# Binding a helical surface on a YbaB/EbfC family protein

A site that mixes exposed nonpolar side chains with charged ones poses a chemical problem. A binder must shield the greasy groups from water without stranding a charge or a hydrogen-bonding group. Here the target is a YbaB/EbfC DNA-binding family protein from Nocardia, possibly one domain of it, and the binder is a 65-residue helical minibinder.

Target sequence: MHGDFEELGRKVQRAQYAMAQVRGIGVVRGVSVIVDAENRLLSIDVPNATAIIEAYQAALRDKEPKAAAAMRELNADARLRSVRTFTEANSARLEAERRLRAEPGELYDTRQSWSVFE

Starting binder: SSEEIRMLISGLEPLEREIRKFREEAEKTEDPEEREYILKELRGAEIAYNFLAKQLKIKLRQANQ

All structures and binding effects described here are computed predictions, not laboratory measurements. Each trial mutates the parent sequence, meaning the best design so far, and is judged against it.

## The surface around target Phe86 and Arg93

Trial 1 makes Glu46Asp/Phe51Thr/Leu56Phe. Binder Glu46 forms a salt bridge with target Arg93 and touches Asn90 and Leu94, while Phe51 rests on target Val12 and Leu56 grazes target Leu80. Following these mutations, predicted binding is greatly reduced. The variant has no reliable placement on the target. A shorter acid may miss Arg93, and threonine offers less nonpolar surface, but the effects cannot be separated.

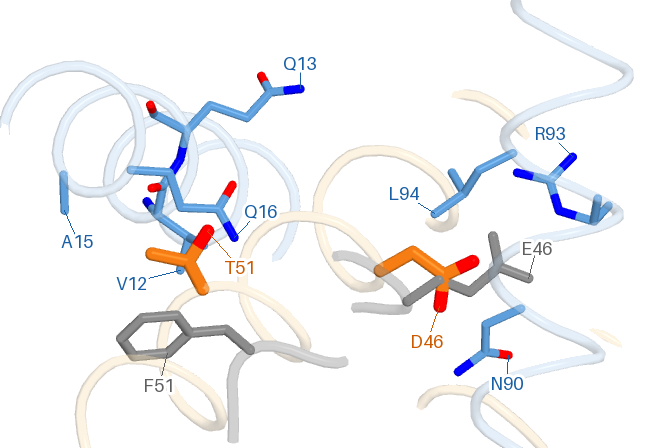
Glu46Asp/Phe51Thr overlaid on the parent's pose, with old side chains gray, new ones orange and target residues, including Val12 and Arg93, blue. The close-ups each come from a single predicted structure, whose polar contacts are dashed; a bond that most other predictions lack is treated as absent in the text.

Trial 2 makes Arg20Val, replacing a side chain that lies against target Phe86. Applied to this binder, it yields a looser predicted binder, whose position is uncertain. Arginine's long chain may cover the ring in a way that short, branched valine cannot.

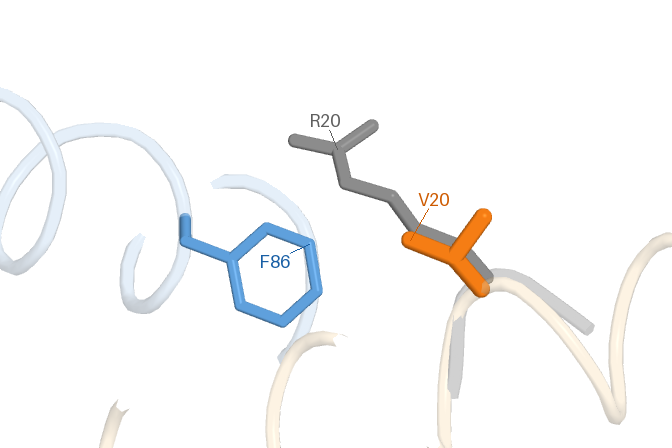
Arg20Val beside target Phe86.

Trial 3 makes Ile19Met/Arg43Lys/Ala53Asp. Binder Ile19 touches target Phe86, Arg43 meets target Leu94 and pairs with Glu97, and Ala53 brushes target Val83, Thr87 and Trp114. Benchmarked against the parent sequence, the variant ranks far lower for predicted binding, and no dependable complex emerges. Placing a charge at position 53, among largely nonpolar neighbours, is a plausible but unisolated cause.

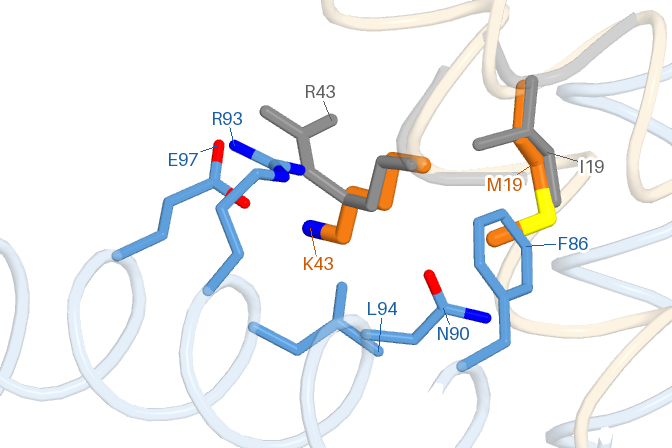
Ile19Met/Arg43Lys overlaid on the parent's pose near target Phe86, Leu94 and Glu97.

## The binding face of helix 2

Trial 4 makes Phe51Trp/Lys57Tyr/Ile58Leu. Binder Phe51 rests on target Val12, Lys57 touches target Trp114 and hydrogen bonds to the Ser113 backbone, and Ile58 has no consistent partner. The expectation is that this set strengthens binding, and it becomes the parent sequence. Trp51 keeps the Val12 contact, and Leu58 reaches target Val116. Tyr57 nestles against target Leu80, Val116 and Phe117, hydrogen bonding to the Leu80 backbone. Greater nonpolar burial probably helps, although this trial cannot apportion credit.

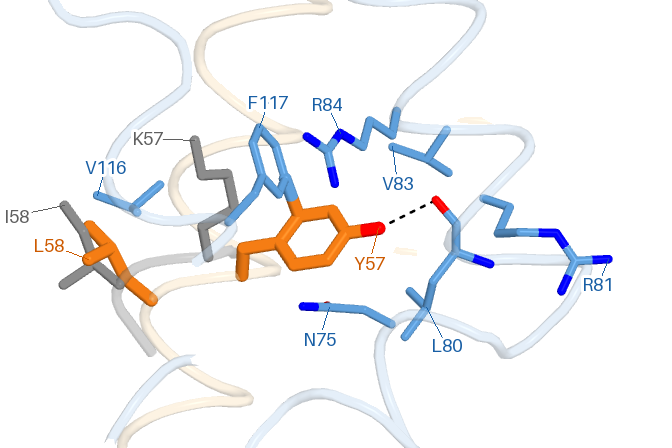
Lys57Tyr/Ile58Leu near target Leu80, Val116 and Phe117.

Trial 5 makes Gly44Ser, where the glycine only skims target Phe5, Glu6 and Gly9. Following this mutation, modelled binding falls sharply. Ser44 meets Phe5, and some contacts form elsewhere, but binder Ile47 loses its hold on target Gly9, Val12 and Gln13. The helices probably approach so closely here that even a small side chain displaces them.

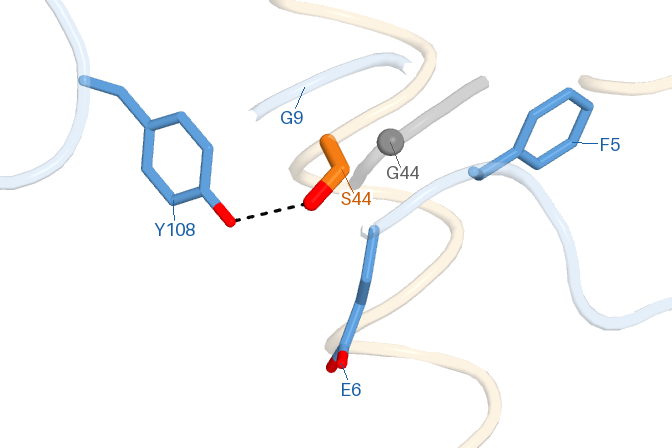
Gly44Ser facing target Phe5, Glu6 and Gly9.

Trial 6 makes Tyr49Thr, removing a ring that lies against target Phe86. This yields a much looser predicted binder, with no trustworthy arrangement of the chains. Threonine is probably too small to replace the aromatic surface.

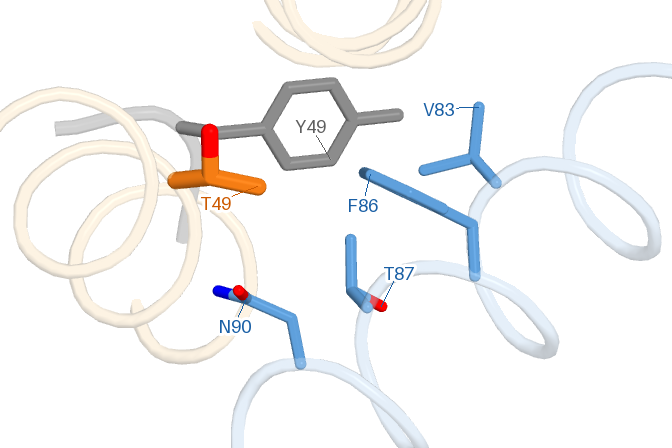
Tyr49Thr near target Val83, Phe86 and Thr87.

Trial 7 makes Tyr57Lys, restoring the original residue where tyrosine contacts target Leu80, Val116 and Phe117. Against the parent sequence, it ranks lower for predicted binding. Lys57 returns to target Ser113 and Trp114 and still touches Val116 and Phe117, but loses Leu80. This reversal isolates a benefit from Tyr57, perhaps because its ring links the target's helix to its C-terminal tail.

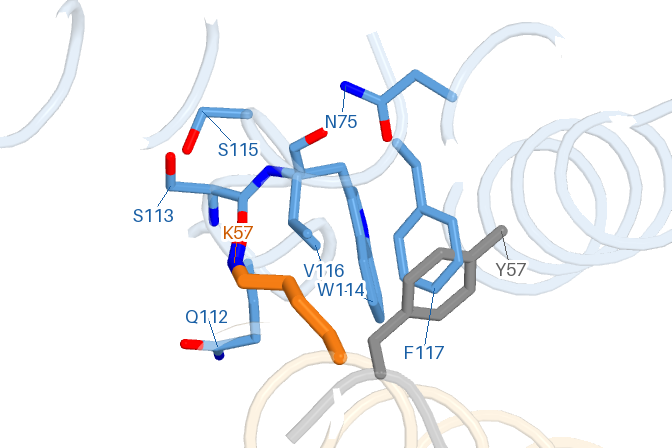
Tyr57Lys beside target Ser113, Trp114, Val116 and Phe117.

## The target's N-terminal helix and C-terminal tail

Trial 8 makes Leu15Ile, at a position touching target Phe5. The mutation is expected to strengthen binding and is carried forward. Ile15 touches the same ring, so the contacts do not explain the gain, though the shifted branch may fit better.

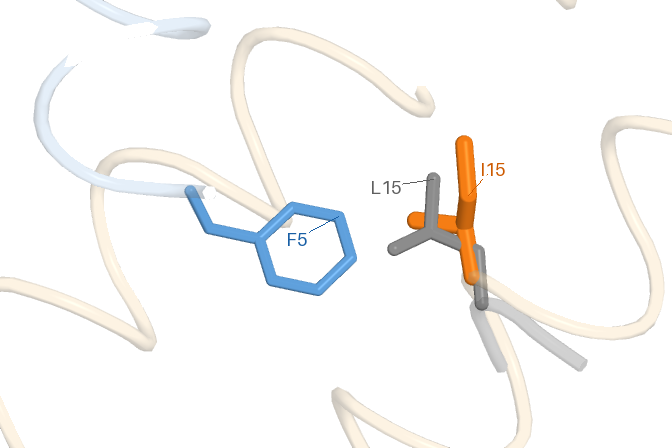
Leu15Ile beside target Phe5.

Trial 9 makes Lys54Phe, where lysine only brushes target Trp114 and Phe117. Following this mutation, predicted binding is essentially unaltered, and Lys54 stays. Phe54 settles against target Trp114 and Val116, while binder Tyr57 switches its backbone hydrogen bond from target Leu80 to Val116. Added nonpolar contact need not bring a net gain.

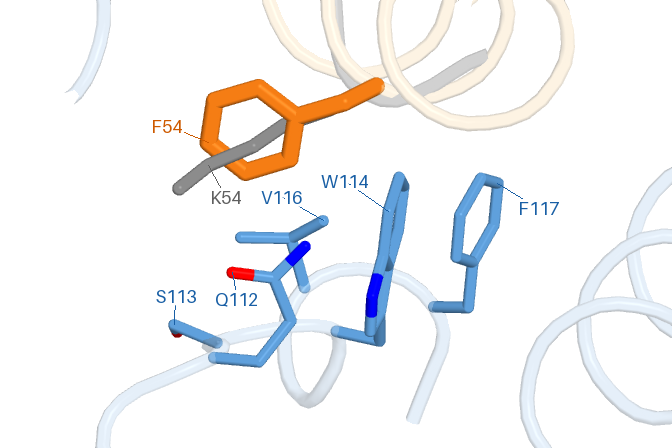
Lys54Phe near target Trp114, Val116 and Phe117.

Trial 10 makes Ala48Tyr, enlarging a residue that touches target Leu8. It yields a tighter predicted binder and joins the parent sequence. Tyr48 keeps the same partner and may cover it more fully. Farther away, binder Tyr57 gains target Met71 and loses its hydrogen bond to Leu80, so the benefit may not be purely local.

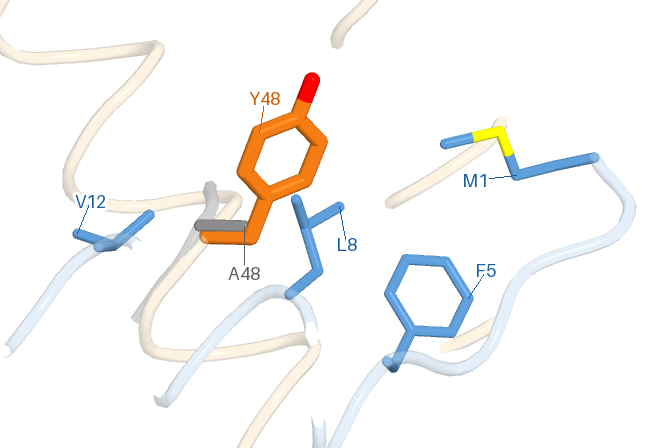
Ala48Tyr near target Phe5, Leu8 and Val12.

Trial 11 makes Lys40Met/Glu41Trp/Gly44Leu. Binder Lys40 touches target Glu6, and Gly44 skims target Phe5, Glu6 and Gly9. Glu41 touches target Phe5 and hydrogen bonds to the backbone of Phe5 and Glu6, despite the nearby negative charges of Asp4 and Glu6. The variant ranks far below the parent sequence for predicted binding and cannot be placed reliably. Crowding at position 44 would agree with the serine result, although the other mutations may contribute.

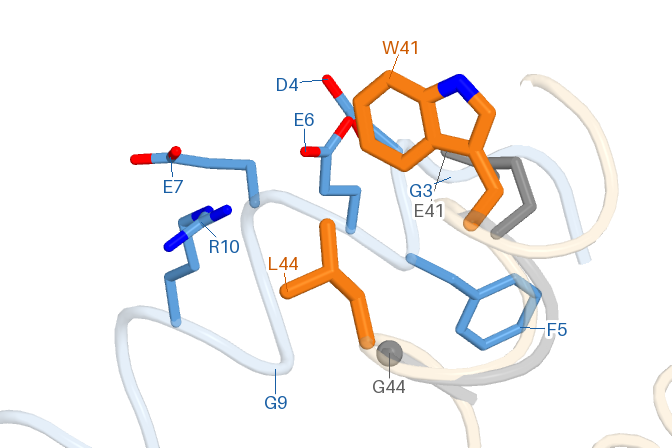
Glu41Trp/Gly44Leu overlaid on the parent's pose near target Asp4, Phe5, Glu6 and Gly9.

Trial 12 makes Glu41Gln alone, neutralising the acid that holds the target backbone at Phe5 and Glu6. The expectation is that binding stays about the same, so Glu41 remains. Gln41 hydrogen bonds to target Asp4 and the Phe5 backbone, but no longer to Glu6. Relief from repulsion may offset the lost backbone bond.

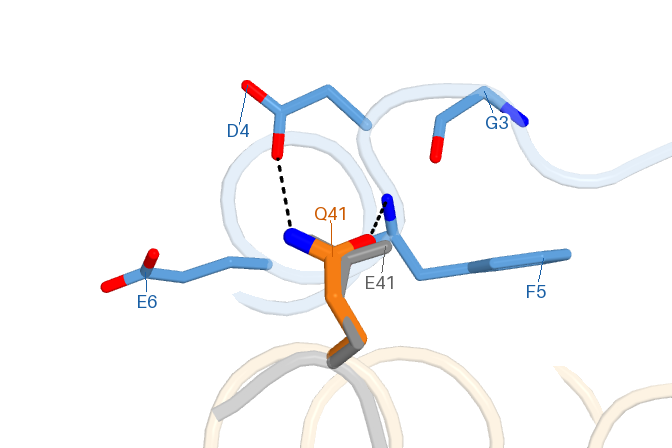
Glu41Gln beside target Asp4, Phe5 and Glu6.

Trial 13 makes Phe22Ile/Arg23Glu/Glu41Arg. Binder Phe22 touches target Phe5, Arg23 lies on target Phe86 and hydrogen bonds to Asn90, and Glu41 again holds the target backbone. Following these mutations, predicted binding is reduced. Ile22 and Arg41 merely graze Phe5, and Glu23 has no lasting partner. Arg41 forms no salt bridge with the nearby acids, and any of these losses could matter.

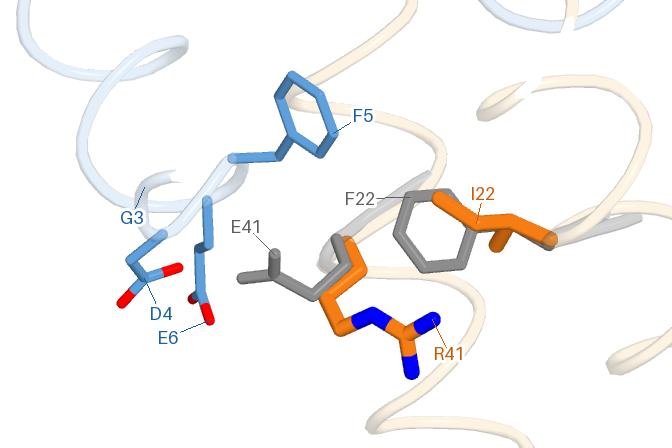
Phe22Ile/Glu41Arg near target Asp4, Phe5 and Glu6.

## The stretch from target Leu80 to Thr87

Trial 14 makes Leu56Tyr, where leucine has only glancing contact with target Leu80. It yields a tighter predicted binder and becomes the parent sequence. Tyr56 makes no persistent target contact, but binder Leu8 now reaches target Leu80. Any benefit is probably indirect, perhaps through the way the binder's helices sit together.

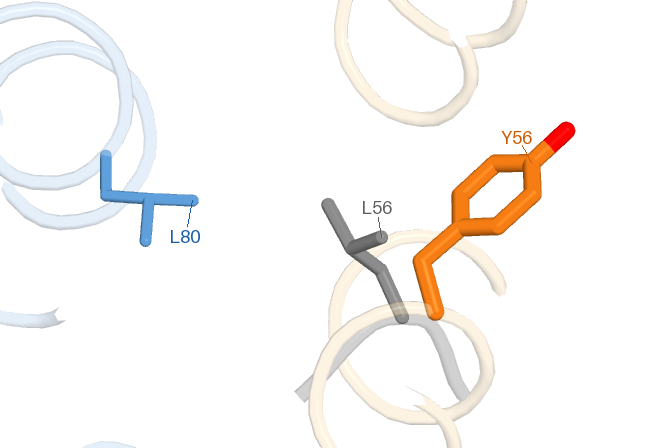
Leu56Tyr near target Leu80.

Trial 15 makes Leu12Ala/Lys21His/Tyr57Phe. Binder Leu12 touches target Val83, and Lys21 has no regular partner. Tyr57 now contacts target Met71, Asn75, Val116 and Phe117, hydrogen bonding to Asn75 and the Val116 backbone. Compared with the parent sequence, the variant ranks lower for predicted binding. Neither Ala12 nor His21 engages the target, and Phe57 shifts toward Leu80 and Val83 without those hydrogen bonds. Despite some new contacts elsewhere, binder Ile5 and Leu8 also lose partners. The missing hydroxyl and the truncated leucine are both plausible causes.

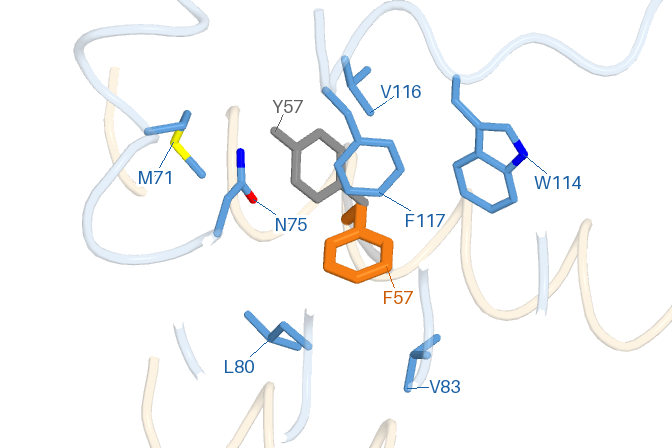
Tyr57Phe among target Met71, Asn75, Leu80, Val83, Val116 and Phe117.

Trial 16 makes Tyr49Leu, where tyrosine now touches target Phe86 and Thr87. The mutation is expected to weaken binding greatly. Leu49 keeps Phe86 but loses Thr87, and binder Arg23 comes close to the like-charged target Arg93. Together with the threonine result, this suggests that nonpolar character alone cannot replace tyrosine's shape and reach.

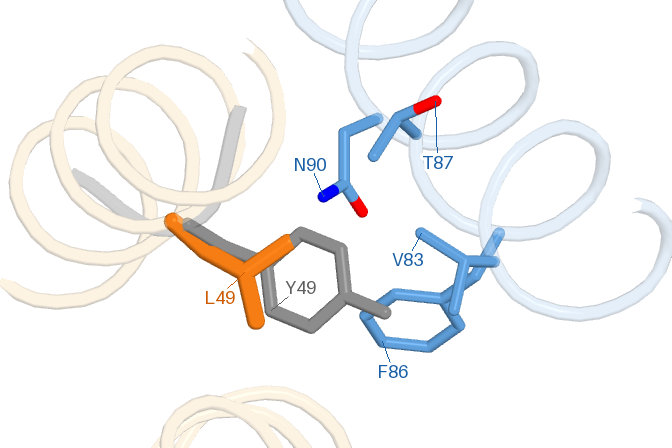
Tyr49Leu near target Phe86 and Thr87.

## What this target asks of a binder

The best design carries Leu15Ile/Ala48Tyr/Phe51Trp/Leu56Tyr/Lys57Tyr/Ile58Leu. It is predicted to bind far better than the starting binder, and its interface is modelled with confidence.

Final binder: SSEEIRMLISGLEPIEREIRKFREEAEKTEDPEEREYILKELRGAEIYYNWLAKQYYLKLRQANQ

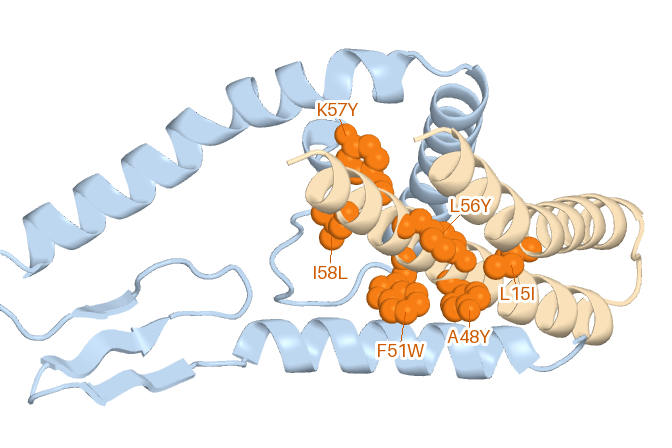
The final complex, with the target pale blue, the binder pale orange and side chains that differ from the start shown as orange spheres.

The predictions favor broad side chains covering the target's nonpolar patches. Binder Tyr49 and Arg20 lie against target Phe86, Ile15 meets target Phe5, and Tyr48 covers target Leu8. Tyr57 offers both a ring and a hydroxyl between target Met71, Asn75 and the tail, while Tyr56 seems to help indirectly. Trp51, Leu58 and the salt bridges from Glu46 and Arg43 to target Arg93 and Glu97 belong to the favored interface, but none is tested alone.

Position 41 accepts glutamate or glutamine, both able to hydrogen bond to the target backbone, and position 54 accepts lysine or phenylalanine. The predictions argue most strongly against adding a side chain at Gly44 or shrinking Tyr49, and they also disfavor valine at position 20 and lysine at position 57.